User: Which surface of the target does the binder cover? The target is a TrkA C-terminal domain-containing protein from Asanoa, possibly just one domain of it, and the binder is a 77-residue minibinder.

Target: MFVERTLLPGVGASHAVTTGRRQRIGVVAHHSGQRDVILYDPDDPGRAAATVALDGREARQVAELLAGTVAVDQLDTSVWRIRVPATSPYIGRLLPRGTPEVVVVVRADRAIAPHGDLTLLAGDLLVVVGDRTAVDKLAHALG

Starting binder: SKEELEKKIEILLDQLGEIQEAFQSGRARLRRLHKKKGGKDEEKFERAMAILKEIQEEYEEAEKKRIKEVEEALKKQ

Here is the predicted structure of the unmutated complex.
């Protein structure tokens, strides 16, 4: 799957992908911060069939809905950041213990030392140390 | 108001301290686990510690920038 990038002078940049089912979807990122989500006409690939304008907050919410799973960012061989999605079955449950080791929780831009009573909330960012297998298992459990 | 901005700076300074404490605690936890495992993979452990410090510095810099922004707003009244 390839991302096609087009610069739009005076507006911003457009990125589009073609899916495995030959459907084309794009996003125009305006200099203003607005995001337009575009569904292209399958019979006329340069024509927008539908456009939705989103502000930054709305775009973040749509991105979370589309991902539907935990976001995992590897920082080094053994250090990772895992974001708890709003749909996680672990919201309201205690922080997982063991491998991978959660060493810091970032919540609403505040860093929290993990303690035994800490429960997970949507949007929590877990800084963890462990191997890929352990991280994948935790990410799967978080959703 | 001026009083609201001054209070916000105090809150942000407290939060900067929380960042420092949380990452210090996180690194201490990682050190204890490394020692419990007999100190294996020393290079991997040292890299993890360095990355944790880099992450801490990113959050500290962001918080210091927020403090600076509020201080500038305070000067304008």
């Amino acid at each position: 799957m390839f991302v096609e990038r087009t610069l739009l002078p005076g507006v911003g940049a457009s990125h589009a992908v073609t899916t495995g089912r030959r459907q084309r979807i794009g996003v125009v990122a305006h200099h203003s911060g607005q995001r337009d989500v575009i569904l292209y006409d399958p019979d006329d690939p340069g024509r927008a069939a539908a456009t939705v304008a989103l502000d930054g907050r709305e775009a973040r919410q749509v991105a979370e809905l589309l991902a539907g799973t935990v976001a995992v960012d590897q920082l080094d061989t053994s250090v990772w950041r895992i974001r708890v999605p709003a749909t996680s079955p672990y919201i309201g449950r205690l922080l997982p213990r063991g491998t991978p080791e959660v060493v810091v929780v970032v919540r609403a831009d505040r860093a929290i030392a993990p303690h035994g009573d800490l429960t997970l909330l949507a949007g929590d960012l877990l800084v963890v140390v462990g191997d890929r297998t352990a991280v994948d298992k935790l990410a799967h459990a978080l959703g | 108001s001026k009083e609201e901005l001054e209070k916000k700076i105090e809150i942000l300074l407290d939060q900067l301290g929380e960042i420092q404490e949380a990452f210090q605690s996180g690194r201490a936890r990682l050190r204890r686990l490394h020692k419990k495992k007999g100190g294996k993979d020393e290079e991997k452990f040292e890299r993890a510690m360095a990355i944790l410090k880099e992450i801490q510095e990113e959050y500290e810099e962001a918080e210091k920038k927020r403090i600076k922004e509020v201080e500038e707003a305070l000067k304008k009244q």

Reply: Two binder helices cover a patch made mostly of strands. The target offers hydrophobic residues there, including Leu75, Val79, Val103, Val104 and Ala111, alongside charged Asp76, Glu101 and Arg110. Among the contacts we discuss, residues numbered 75 or higher are the target's, and lower ones are the binder's. All structures and binding effects here are computed, not observed.

User: Is predicted binding stronger or weaker with Leu52 to Met and Tyr59 to Leu in the second helix?

Reply: Weaker. Met52 keeps leucine's contact with the target's Val103 and adds Val79, while Leu59 still touches Val106. Binder Glu58 even gains a salt bridge to Arg81, so the contacts don't explain the decline.

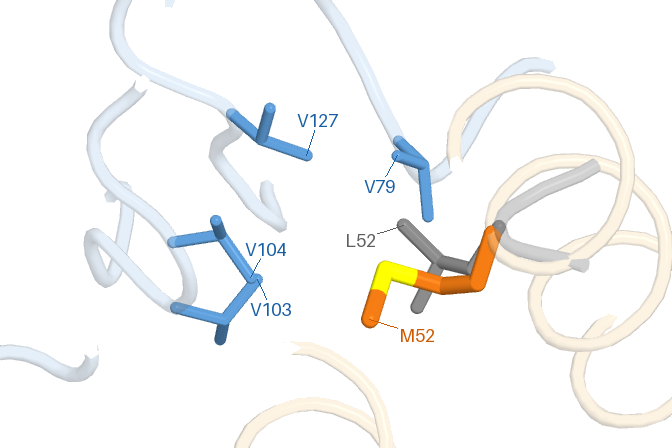
Leu52 to Met near Val79 and Val103, with the old side chain gray, the new one orange and target residues blue. Dashes in these pictures mark polar contacts in a single prediction; the text follows the consensus of the predictions, so the two can differ.

User: What do Gln20 to Arg and Ile55 to Leu do to predicted affinity?

Reply: They raise it, and this variant becomes the parent sequence, the base for further mutations. Position 20 has no steady target contact either way. Leu55 keeps Leu75 and also reaches Val127, so its different branching may suit this hydrophobic patch, though neither mutation is tested alone.

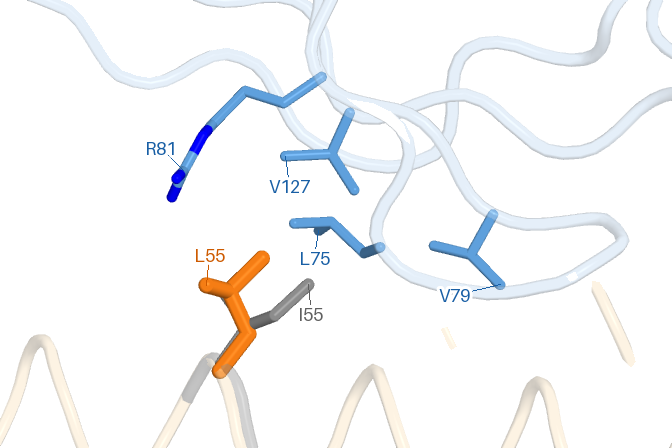
Ile55 to Leu beside target Leu75 and Val127.

User: With Glu18 to Ile and Phe23 to Tyr in the first helix, does modelled binding match, exceed or fall short of the parent's?

Reply: It falls far short. Ile18 cannot form glutamate's salt bridge with the target's Arg110. Tyr23 keeps Val104 but loses Ala111, and brings a hydroxyl to a nonpolar surface. Either change could be costly.

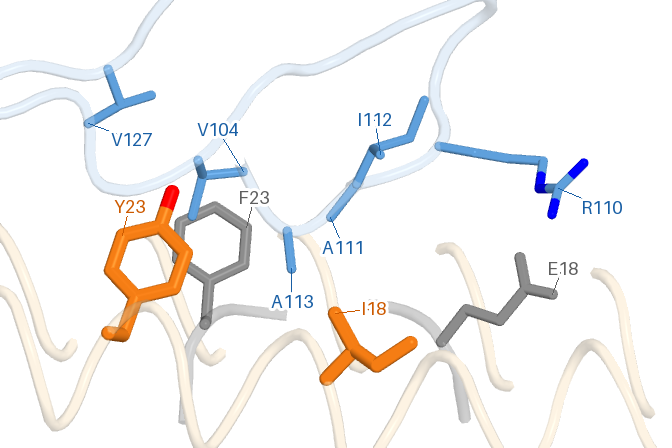
Phe23 to Tyr and Glu18 to Ile near target Val104, Arg110 and Ala111.

User: Stronger or weaker in the predictions: Ala22 to Phe with Arg47 to Lys?

Reply: Much weaker, with no reliable bound arrangement. In the parent, Ala22 sits against the target's Ala111 and Ile112, and Arg47 pairs with Asp76. A ring may not fit the alanine's space, and lysine keeps the charge but lacks arginine's broad hydrogen-bonding tip.

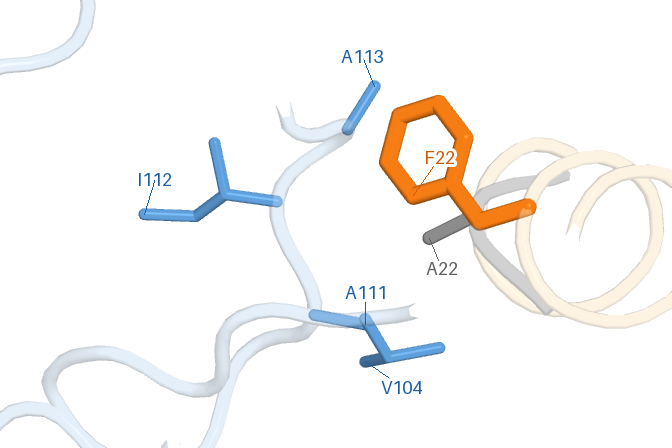
Ala22 to Phe near target Ala111 and Ile112.

User: How does expected affinity respond to Lys44 to Tyr and Ile51 to Met?

Reply: It stays about the same, and the parent is kept. Lys44 only grazes the target's Thr77 and Ser78, whereas Tyr44 rests on Thr77. Met51 touches Leu75, Asp76 and Val79 just as isoleucine does, so that packing changes little.

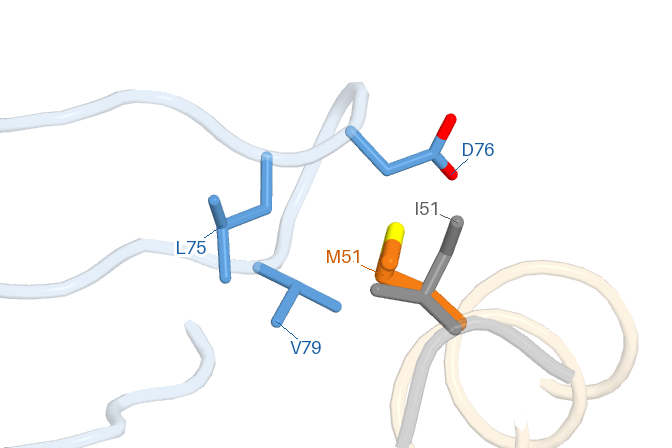
Ile51 to Met against target Leu75, Asp76 and Val79.

User: Does a variant with Leu30 to His and Arg47 to Gln retain the parent's computed binding?

Reply: It falls well below it, and its placement on the target is uncertain. Polar histidine replaces a leucine that covers Val129, and neutral glutamine cannot make the salt bridge to Asp76. Both plausibly contribute.

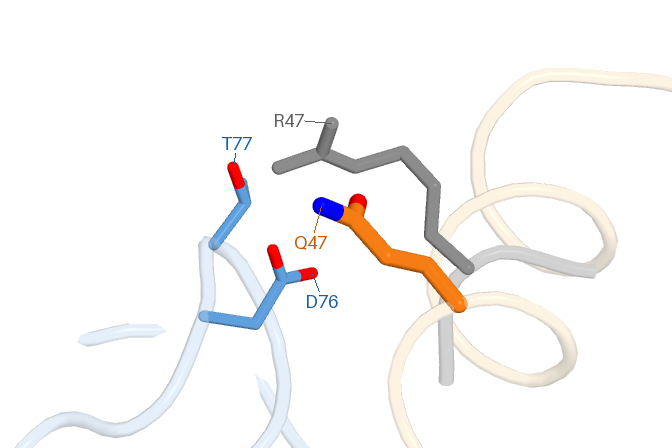
Arg47 to Gln, overlaid on the parent's pose, near target Asp76 and Thr77.

User: Which word fits predicted binding for Arg29 to Lys with Lys44 to Gly, stronger or weaker?

Reply: Weaker. Arg29 lies against the target's Glu101 and Val103, forms a salt bridge with Glu101 and hydrogen-bonds to the Pro114 backbone. Lys29 has only a hydrogen bond to the Val102 backbone, suggesting that charge alone is insufficient. Gly44 gives up a marginal contact and may loosen its helix. Elsewhere, contacts around Arg110 rearrange and Glu18 loses its salt bridge.

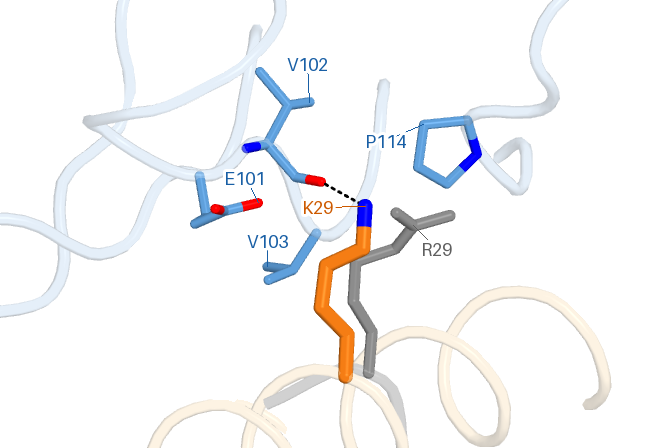
Arg29 to Lys near target Glu101, Val102, Val103 and Pro114.

User: What happens to modelled affinity with Arg47 to His and Tyr59 to Pro?

Reply: It drops sharply. His47 reduces the salt bridge with the target's Asp76 to a hydrogen bond. Tyr59 packs against Val106 and hydrogen-bonds to Arg81, while Pro59 touches Ala111 instead. Proline also lacks a backbone NH and may distort the second helix.

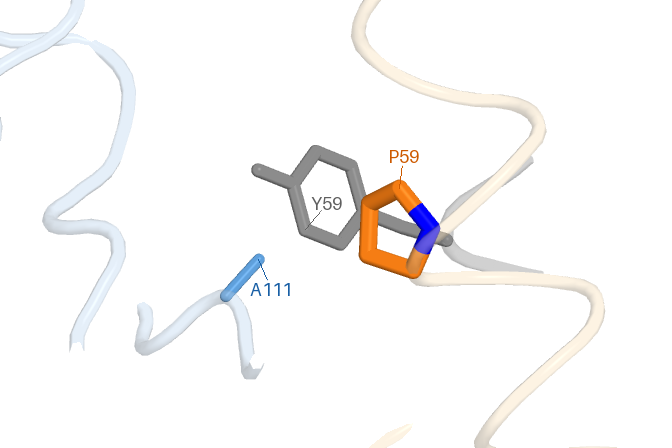
Tyr59 to Pro near target Ala111.

User: Is Ser25 to Gly, by itself, predicted to match, beat or trail the parent?

Reply: It trails. Ser25 only brushes the target's Ala113, and glycine makes no steady contact. Binder Arg29 also loses its hydrogen bond to the Pro114 backbone, perhaps because glycine makes this part of the first helix more flexible.

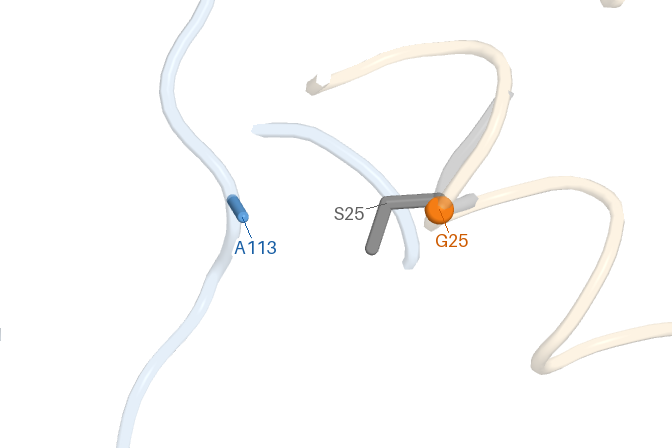
Ser25 to Gly beside target Ala113.

User: Does Gly26 to Ser come out stronger or weaker in predicted binding?

Reply: Far weaker. Gly26 lightly touches the target's Val103 and Val104. Serine packs against Val103 and hydrogen-bonds to its backbone, but Ile19 loses Ala111 and Arg29 loses Val103. Even a small side chain here seems to disturb how the helix sits.

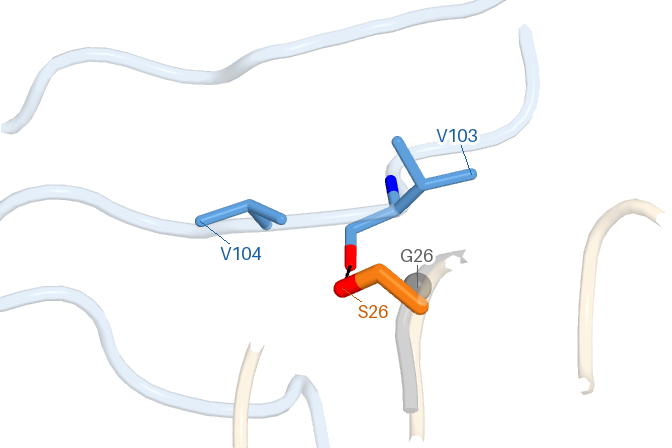
Gly26 to Ser beside target Val103 and Val104.

User: What does Ile51 to Thr do to computed affinity?

Reply: It raises it, making this the new parent sequence. Threonine touches the same target residues, Leu75, Asp76 and Val79, so the contacts leave the gain unexplained. A smaller, partly polar side chain may suit a spot where an acid meets hydrophobic residues.

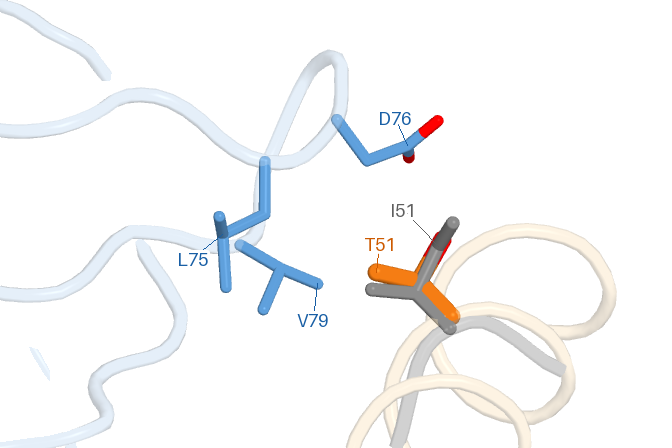
Ile51 to Thr against target Leu75, Asp76 and Val79.

User: Where do Phe23 to Gln and Thr51 to Ile leave expected binding relative to that parent?

Reply: Below it. Gln23 loses the ring's packing against the target's Val104 and Ala111, Ile51 keeps only Leu75, and the Glu18 salt bridge disappears. Isoleucine is already less favored than threonine at 51, so glutamine's share of the decline is unclear.

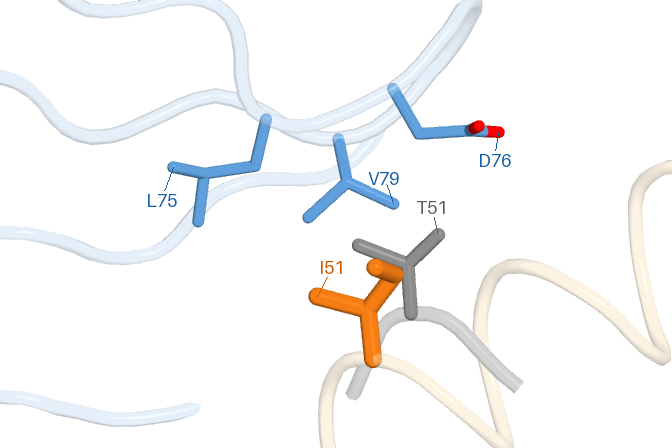
Thr51 to Ile near target Leu75, Asp76 and Val79.

User: Is modelled binding stronger or weaker for Ala22 to Val with Gly26 to Phe?

Reply: Much weaker. Val22 trades the target's Ala111 and Ile112 for Val104 and Ala113, and Phe26 spreads over Glu101, Val103 and Val129. Meanwhile Glu18 loses its salt bridge and Phe23 loses Ala111. The extra bulk probably prevents the first helix from seating as before.

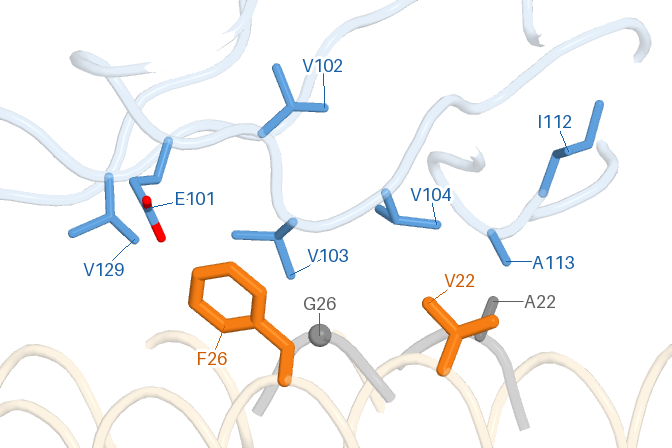
Ala22 to Val and Gly26 to Phe near target Glu101, Val103, Val104 and Ala113.

User: How do Ala22 to Leu and Leu52 to Tyr affect predicted affinity?

Reply: They reduce it greatly. Both keep their old target contacts, with Leu22 adding Ala113 and Tyr52 adding Val129. However, the binder shifts, and the salt bridges from Glu18 to Arg110 and Arg29 to Glu101 break. Crowding by either larger side chain could be responsible.

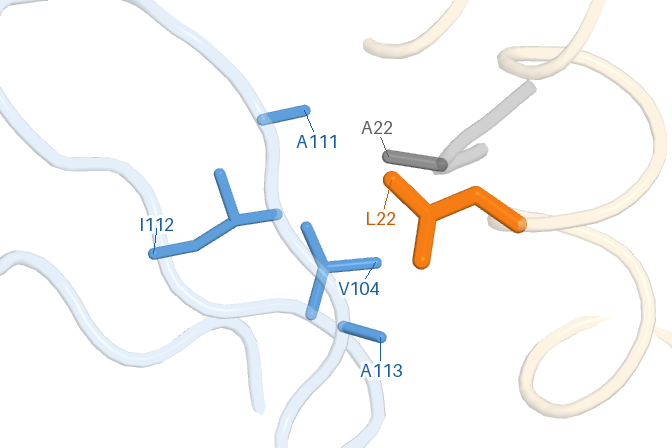
Ala22 to Leu against target Ala111, Ile112 and Ala113.

User: Would Glu18 to Asp with Gly26 to Lys be expected to retain, exceed or fall short of the parent's binding?

Reply: Fall far short. The shorter Asp18 loses the salt bridge to the target's Arg110 and only skims Ala113. Lys26 pairs with Glu101 and touches Val103, but the binder moves and Ala22 leaves Ala111 and Ile112. This again suggests little room at position 26.

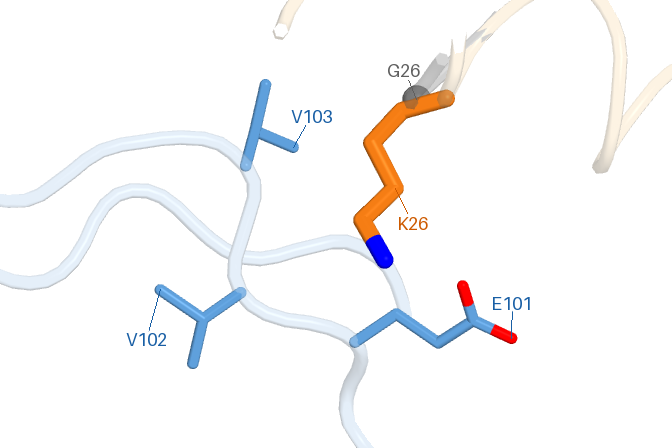
Gly26 to Lys near target Glu101 and Val103.

User: For Arg47 to Tyr with Arg66 to Tyr, is the prediction stronger or weaker binding?

Reply: Considerably weaker. Two salt bridges to target acids vanish: Tyr47 hardly reaches Asp76, and Tyr66 lies against Arg110 instead of pairing with Asp109. Neutral rings appear to be poor substitutes, though their separate costs are unknown.

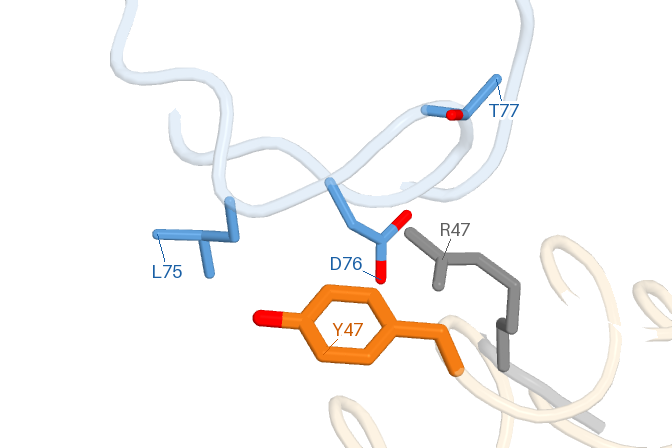
Arg47 to Tyr near target Leu75, Asp76 and Thr77.

User: What do Lys44 to Arg and Leu55 to Phe do to modelled affinity?

Reply: They lower it steeply. Position 44's contact with the target's Ser78 becomes marginal. Phe55 keeps Val127 but exchanges Leu75 for Arg81, so the ring may be too large for leucine's niche.

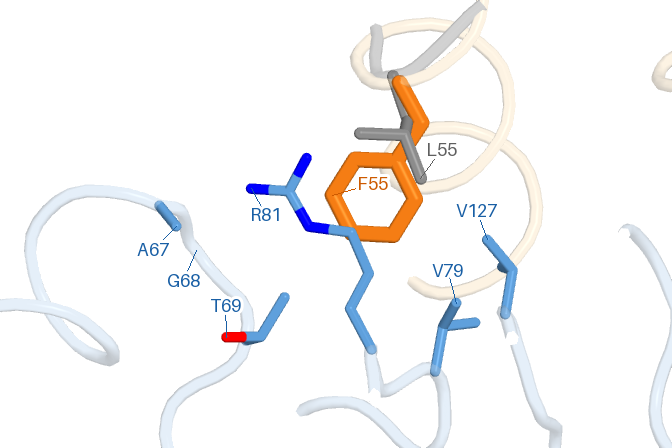
Leu55 to Phe near target Val79, Arg81 and Val127.

User: Does Lys65 to Gln keep, improve on or lose the parent's predicted binding?

Reply: It roughly keeps it, and the parent stands. Neither side chain steadily touches the target, which probably explains why removing this charge matters little.

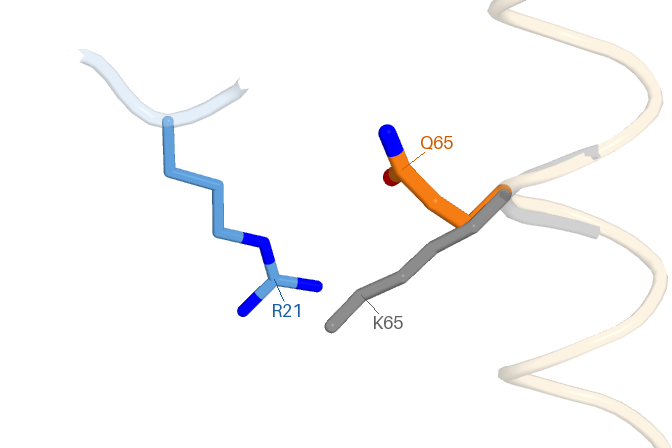
Lys65 to Gln, shown with the target's Arg21.

User: Is computed binding stronger or weaker with Gln15 to Asn and Glu63 to Gln?

Reply: Stronger, and both mutations are carried forward. Asn15 keeps the contact with the target's Arg110 and adds a hydrogen bond to Asp109. Glu63 has no steady contact, whereas Gln63 touches and hydrogen-bonds to Asp109. Neutral amides can donate hydrogen bonds to that acid without repelling it, which may outweigh the loss of Arg66's salt bridge to it.

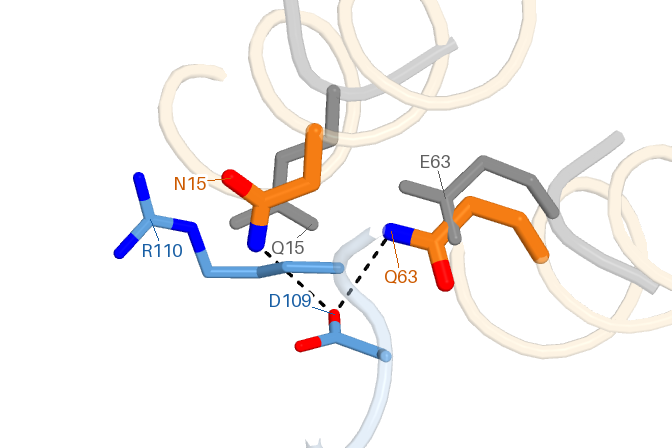
Gln15 to Asn and Glu63 to Gln beside target Asp109 and Arg110.

User: Which design is best overall?

Reply: That one, which combines Gln15 to Asn, Gln20 to Arg, Ile51 to Thr, Ile55 to Leu and Glu63 to Gln. It is predicted to bind far better than the starting binder, with a confidently modelled interface.

Final binder: SKEELEKKIEILLDNLGEIREAFQSGRARLRRLHKKKGGKDEEKFERAMATLKELQEEYEEAQKKRIKEVEEALKKQ

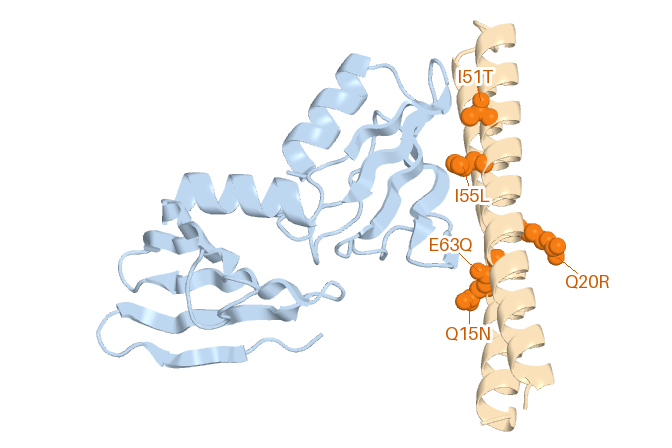
The final complex, with the target pale blue, the binder pale orange and side chains that differ from the start as orange spheres.

User: What does this target want from a binder?

Reply: The predictions favor a close-fitting first helix, with glycine at 26, alanine at 22 and serine over glycine at 25. They favor hydrophobic packing from the binder's Ile19, Phe23, Leu30, Leu52, Leu55 and Tyr59, with the smaller threonine at 51.

Around that packing, the favored designs pair binder Glu18 with target Arg110, Arg29 with Glu101 and Arg47 with Asp76, and offer amides at 15 and 63 to Asp109. Many of these preferences come from paired mutations, so individual contributions remain uncertain.

The predictions disfavor added bulk at 22 or 26, a ring at 55, proline at 59, and replacing those three charged residues, even with the same charge. Extra contacts tend not to pay when they displace the ones already there.